# Nanobody variants against Pontibacter PsbP

The target is the PsbP protein from Pontibacter.

Target sequence: MKNFLLTLLILVSIKTVSFGQELAILQDTVSNYQIGVPVGWKYGVPADRSLALMAFRQKQTEEDVPRENFNLNILRRDEKSLDATYKKFLESIGTAEGFTIIEQGDTVINNRKYKYLIESHKNKYSKEDMHNYVLFTNREGTILILTMVTISPNFETYKALFDKIALSLHF

Starting nanobody, numbered sequentially along the chain: QWQLVESGGGLVQAGGSLRLSCTASGFPVRYFYVGWYRQTAGNEREWVAFINELGFTGYADSVKGRFTISRDNAKNTVYLQMNSLKPEDTAVYYCAAMDMDTFETSWGQGTPVTVSS

Every structure and binding outcome described here is computed, not measured.

## 1. What does Y33→W do?

In the binder's CDR1 loop, Y33 hydrogen-bonds to target D48 and rests against S50. With tryptophan, predicted affinity is far lower, and the starting nanobody remains the parent sequence. No reliable binding pose emerges, possibly because the larger ring does not fit.

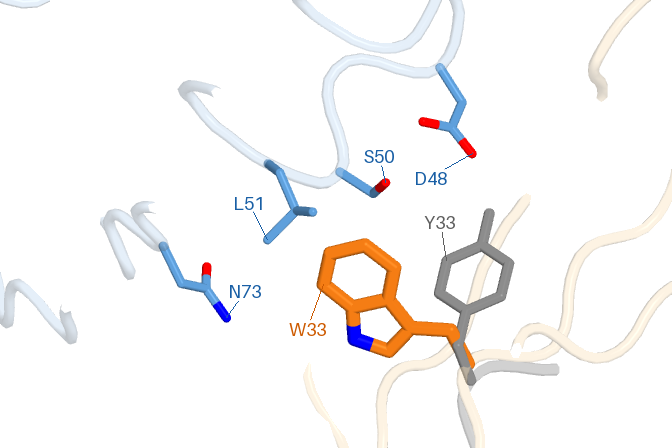
Y33→W, with the old side chain gray, the new one orange, and target D48, S50, L51 and N73 blue. Each close-up shows one of several predicted models, with close polar atoms joined by dashes; the discussion ignores those that don't recur across predictions.

## 2. How does E53→Q fare?

E53, in CDR2, only grazes target S92. The change is computed to be favorable, and this design becomes the parent sequence. Q53 packs against S92, while CDR1 gains contacts with target S92, I93 and K124 and loses packing on T95 and Y125. Removing the charge may make this side chain easier to bury.

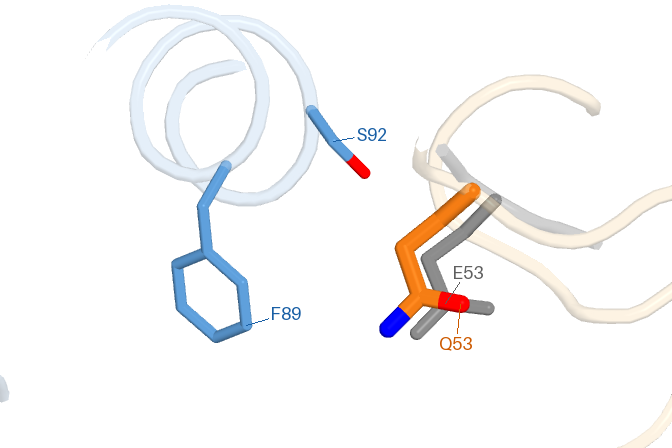
E53→Q beside target F89 and S92.

## 3. What happens with F32→W and D101→A together?

F32 in CDR1 touches target K124. D101 in CDR3 hydrogen-bonds to target H121, N123 and N132, and through its backbone to N69. The design ranks far lower, and its placement is uncertain. Alanine cannot make those side-chain bonds, a likely cause, though the tryptophan may contribute.

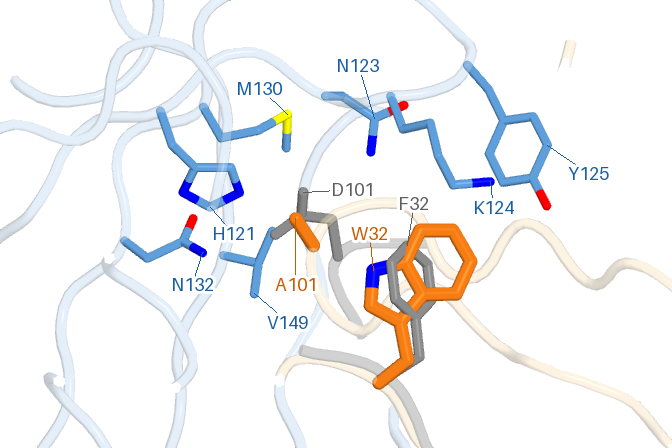
F32→W and D101→A overlaid on the parent pose, near target H121, N123, K124 and N132.

## 4. What about D101→T with F103→W?

Close to D101's hydrogen bonds, binder F103 lies against target L51, M54, F56 and N71. This pair is predicted to destabilize the complex greatly, leaving no dependable pose. Threonine may fall short of the polar partners, tryptophan may crowd the hydrophobic patch, or both.

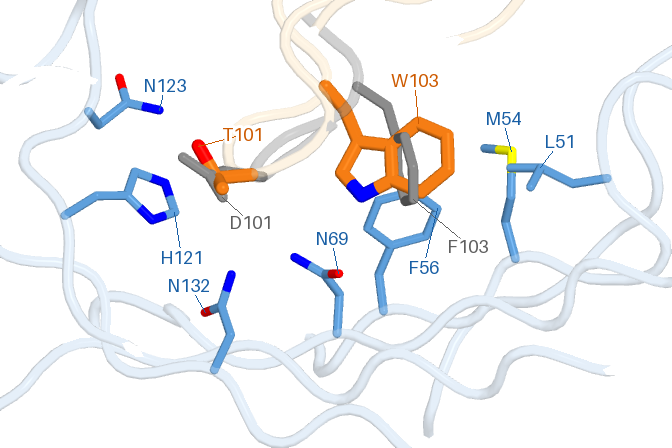
D101→T and F103→W overlaid on the parent pose, near target M54, F56, H121 and N123.

## 5. Does Q53→T make a difference?

Binder Q53 sits against target S92. Predicted affinity is about the same with threonine, so the parent sequence keeps glutamine. T53 hardly reaches S92, suggesting that being neutral matters more here than the packing.

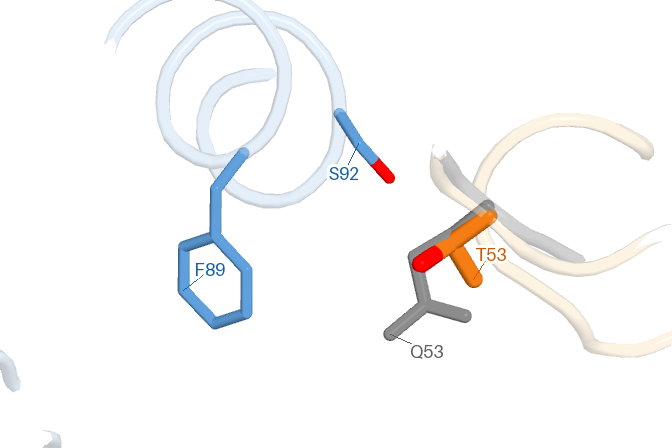
Q53→T beside target F89 and S92.

## 6. How do L54→F and M100→I fare together?

L54 in CDR2 contacts target K88 and F89, and M100 in CDR3 contacts target L51. The combination is computed to be unfavorable. F54 adds contacts with target L75 and I145, whereas I100 leaves L51 and just brushes target I93. Binder F32 also loses target K124. Either change could be responsible.

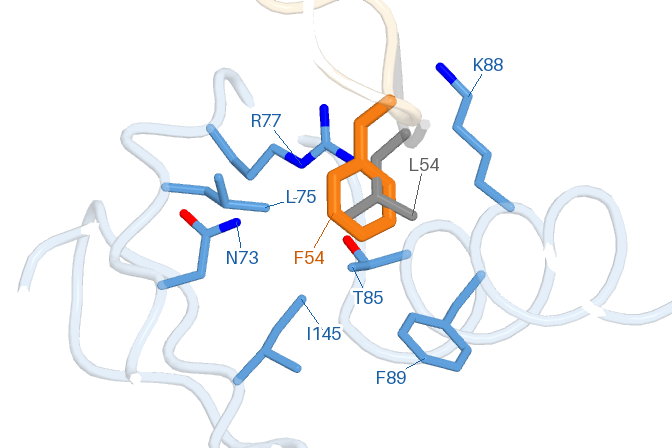
L54→F among target L75, K88, F89 and I145.

## 7. What follows from F50→I?

F50, in CDR2, leans on target S50. The design ranks about level with the parent sequence and is not carried forward. Isoleucine keeps that contact, while framework W47 packs against target R49 and framework D61 forms a salt bridge with it. Covering S50 apparently does not require a ring.

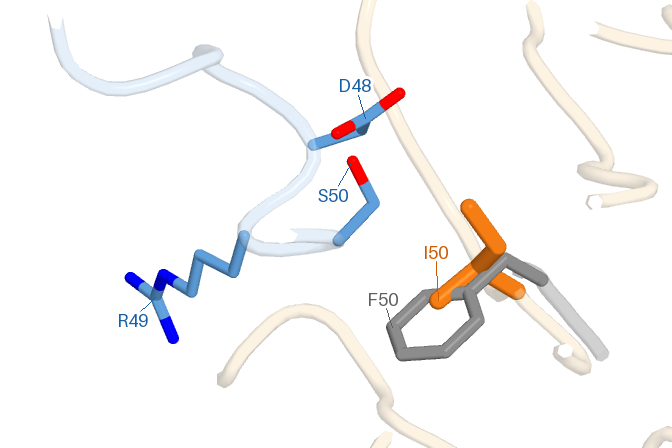
F50→I near target D48, R49 and S50.

## 8. What do Y31→V and F103→T do?

Y31 in CDR1 touches target I93 and hydrogen-bonds to H121, while binder F103 covers the target's patch around M54. Predicted affinity is lower. V31 only skims target S92 and T95, T103 retains just target F56, and binder S106 loses its bond to target Y125. The smaller side chains probably leave hydrophobic surface uncovered, though their effects cannot be separated.

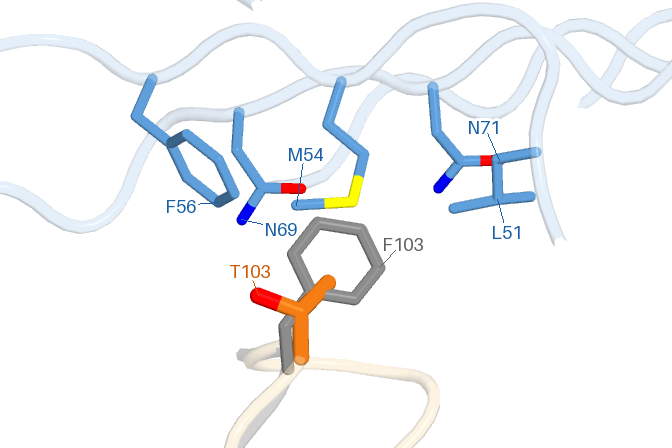
F103→T with target L51, M54, F56 and N71.

## 9. How does L54→Y compare?

Binder L54 rests on target K88 and F89. Tyrosine is predicted to destabilize the complex. It contacts target F89 and I145 and makes a backbone hydrogen bond to K88, but binder D101 loses its bond to target N132. Accommodating the ring may shift the binder.

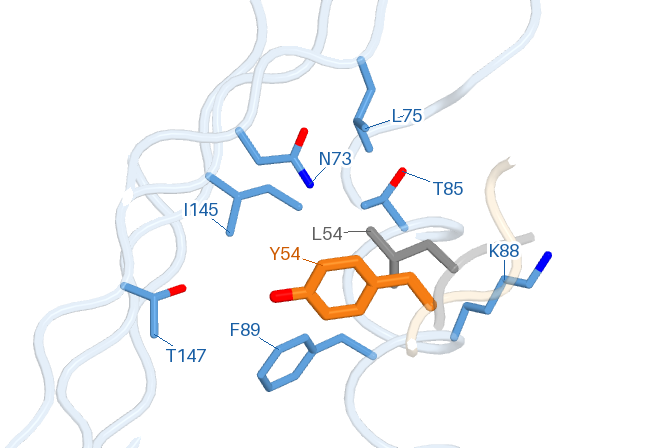
L54→Y among target K88, F89 and I145.

## 10. What does L54→F do alone?

This time only the leucine against target K88 and F89 is replaced. The design ranks lower. F54 touches target F89 and I145 but not K88, and binder Q53 slips off target S92. Together with the tyrosine result, this suggests that the site suits leucine's shape better than an aromatic ring.

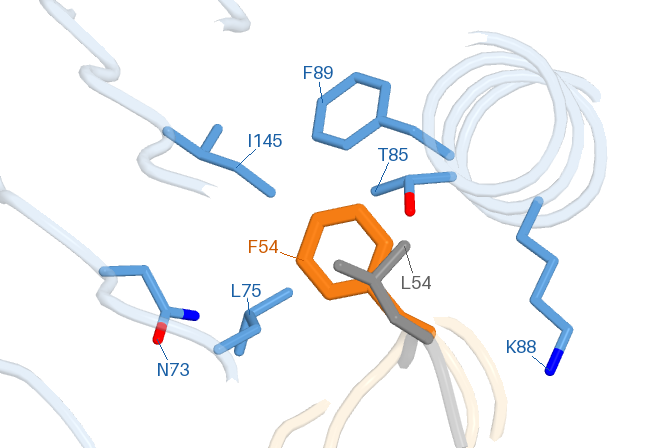
L54→F with target L75, K88, F89 and I145.

## 11. What is the effect of F50→W?

Binder F50 contacts target S50. Predicted affinity is higher with tryptophan, which joins the parent sequence. W50 keeps that contact, packs against target D48 and hydrogen-bonds to its backbone, while binder F32 regains target Y125. The indole's broader face and NH donor probably explain the gain.

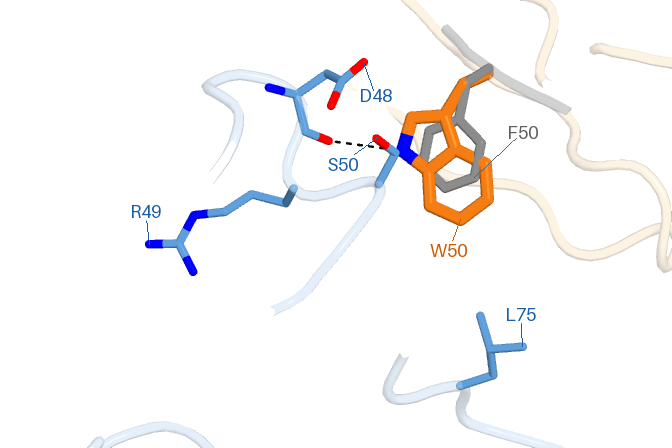
F50→W near target D48, R49 and S50.

## 12. Where do F56→M and F103→I lead?

The binder's F56, in CDR2, lies on target L75 and R77, and its F103 on target L51, M54, F56 and N71. The pair is computed to be strongly unfavorable. There is no trustworthy pose to inspect, but losing two flat rings may loosen packing at either site or both.

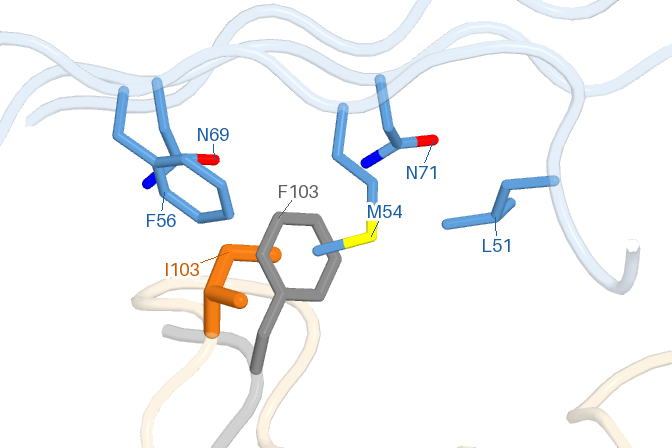
F103→I with target L51, M54, F56 and N71.

## 13. What about V29→L with M100→P?

V29 in CDR1 has no consistent target contact, and binder M100 touches target L51. The changes are predicted to stabilize the complex, and both are kept. L29 still lacks a stable contact and P100 merely grazes target N71, but binder R30 and E104 gain packing on target S92 and Y125, respectively. Direct contacts explain little here; either change might help shape its loop.

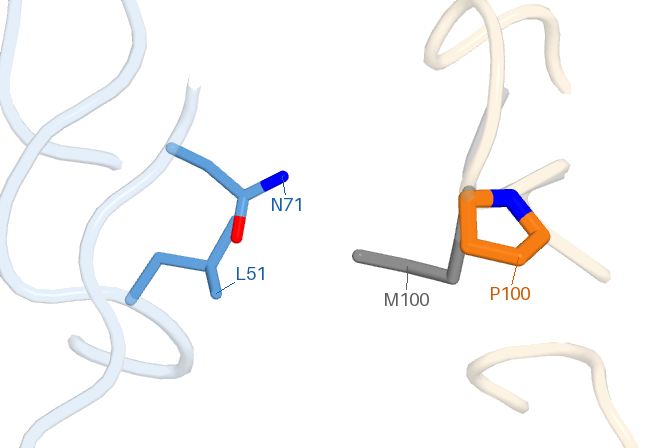
M100→P beside target L51 and N71.

## 14. How does R30→K fare?

R30 in CDR1 lies along target E91 and S92, forming a salt bridge with E91. Lysine ranks lower. It touches target T95 and bonds through its backbone to S92, but the salt bridge is gone. Arginine's reach and forked tip seem to matter beyond its charge.

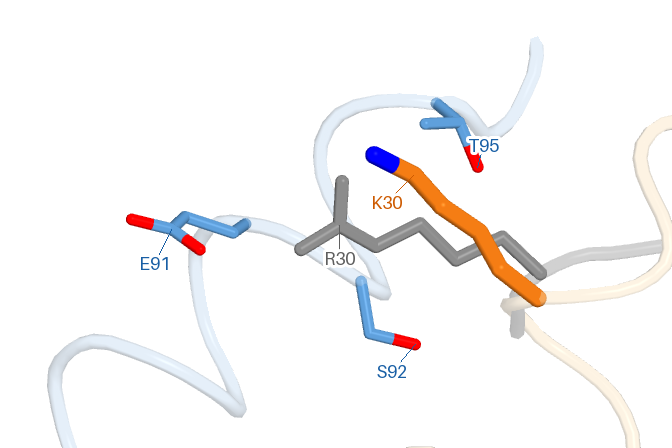
R30→K near target E91, S92 and T95.

## 15. What does F56→L do?

In the current parent sequence, binder F56 rests on target L75. Predicted affinity is lower with leucine. It touches the same residue, so the contacts offer no explanation, although a ring may cover this surface more fully.

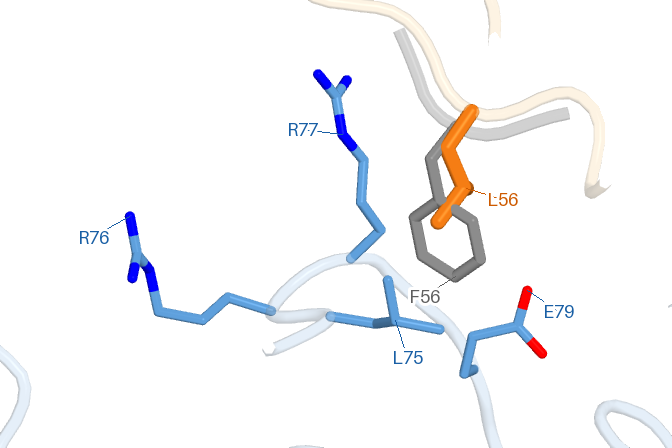
F56→L beside target L75, R76 and R77.

## 16. What happens with Y33→T and F56→Y?

Binder Y33 now touches target S50 and L51 and hydrogen-bonds to N73, while binder F56 contacts target L75. This design ranks higher and becomes the parent sequence. T33 makes no lasting contact, but Y56 keeps L75, packs against target R76 and hydrogen-bonds to its backbone. Binder Q53 also gains a backbone bond to target S92. The added hydroxyl plausibly helps, though neither change is tested alone.

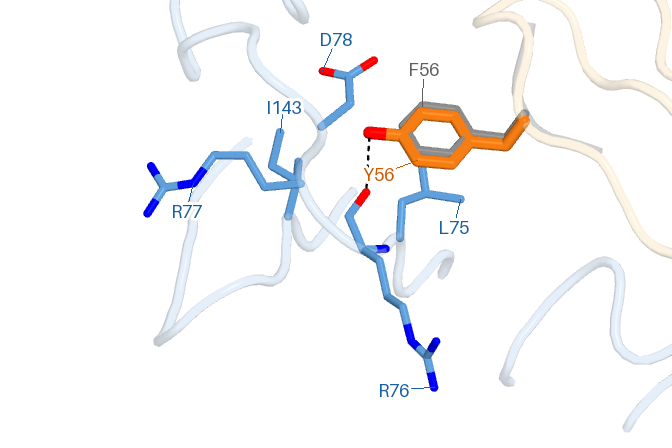
F56→Y beside target L75, R76 and R77.

## 17. How do R30→E and Y56→L compare?

Binder R30 pairs with target E91, and binder Y56 engages target L75 and R76. Predicted affinity is far lower. E30 touches target S92 and T95 without the salt bridge, L56 keeps only L75, and binder L54 loses its backbone bond to target K88. Both changes probably contribute, perhaps with repulsion from E91.

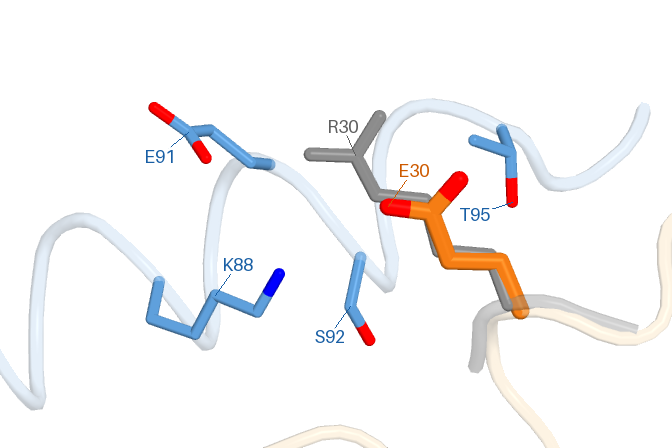
R30→E near target K88, E91, S92 and T95.

## 18. Does P28→G make a difference?

P28 in CDR1 touches target T95. The change is computed to be roughly neutral, and proline stays. Glycine gives up that contact, and binder Q53 loses its backbone bond to target S92, suggesting that neither interaction contributes much.

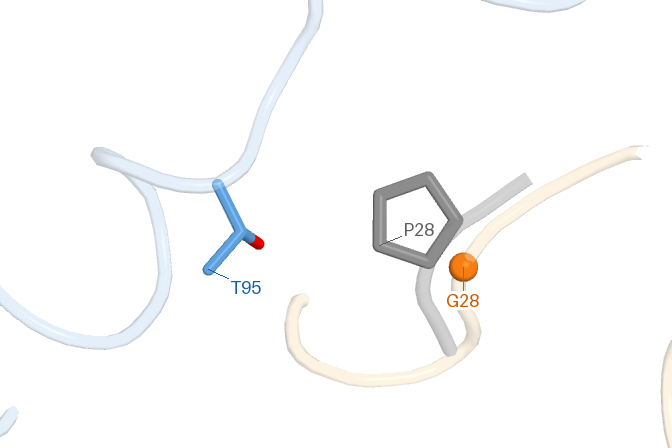
P28→G beside target T95.

## What does this target want from a binder?

Design 16 is the best overall and ranks far higher than the start. It carries V29→L, Y33→T, F50→W, E53→Q, F56→Y and M100→P, and its interface is predicted with confidence.

Its sequence: QWQLVESGGGLVQAGGSLRLSCTASGFPLRYFTVGWYRQTAGNEREWVAWINQLGYTGYADSVKGRFTISRDNAKNTVYLQMNSLKPEDTAVYYCAAMDPDTFETSWGQGTPVTVSS

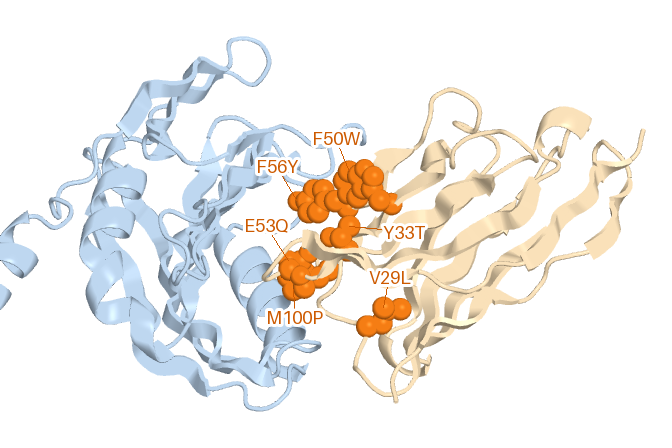
The whole final complex, with the target pale blue, the binder pale orange, and side chains that differ from the start as orange spheres.

In CDR3, the predictions favor keeping D101 for its hydrogen bonds to target H121, N123 and N132, and F103 for the hydrophobic patch of target L51, M54 and F56. Every design replacing either ranks lower, though always with a second change present.

In CDR2, they favor aromatics that also bond to the target's backbone: W50 at target D48 and Y56 at target R76. Between these, they favor a neutral residue at binder position 53 and leucine at 54, against target K88 and F89. In CDR1, they favor R30 paired with target E91, while Y31 covers target I93 and F32 meets target K124.

The predictions argue against tryptophan at binder position 33, phenylalanine or tyrosine at 54, leucine at 56, and lysine or probably glutamate at 30.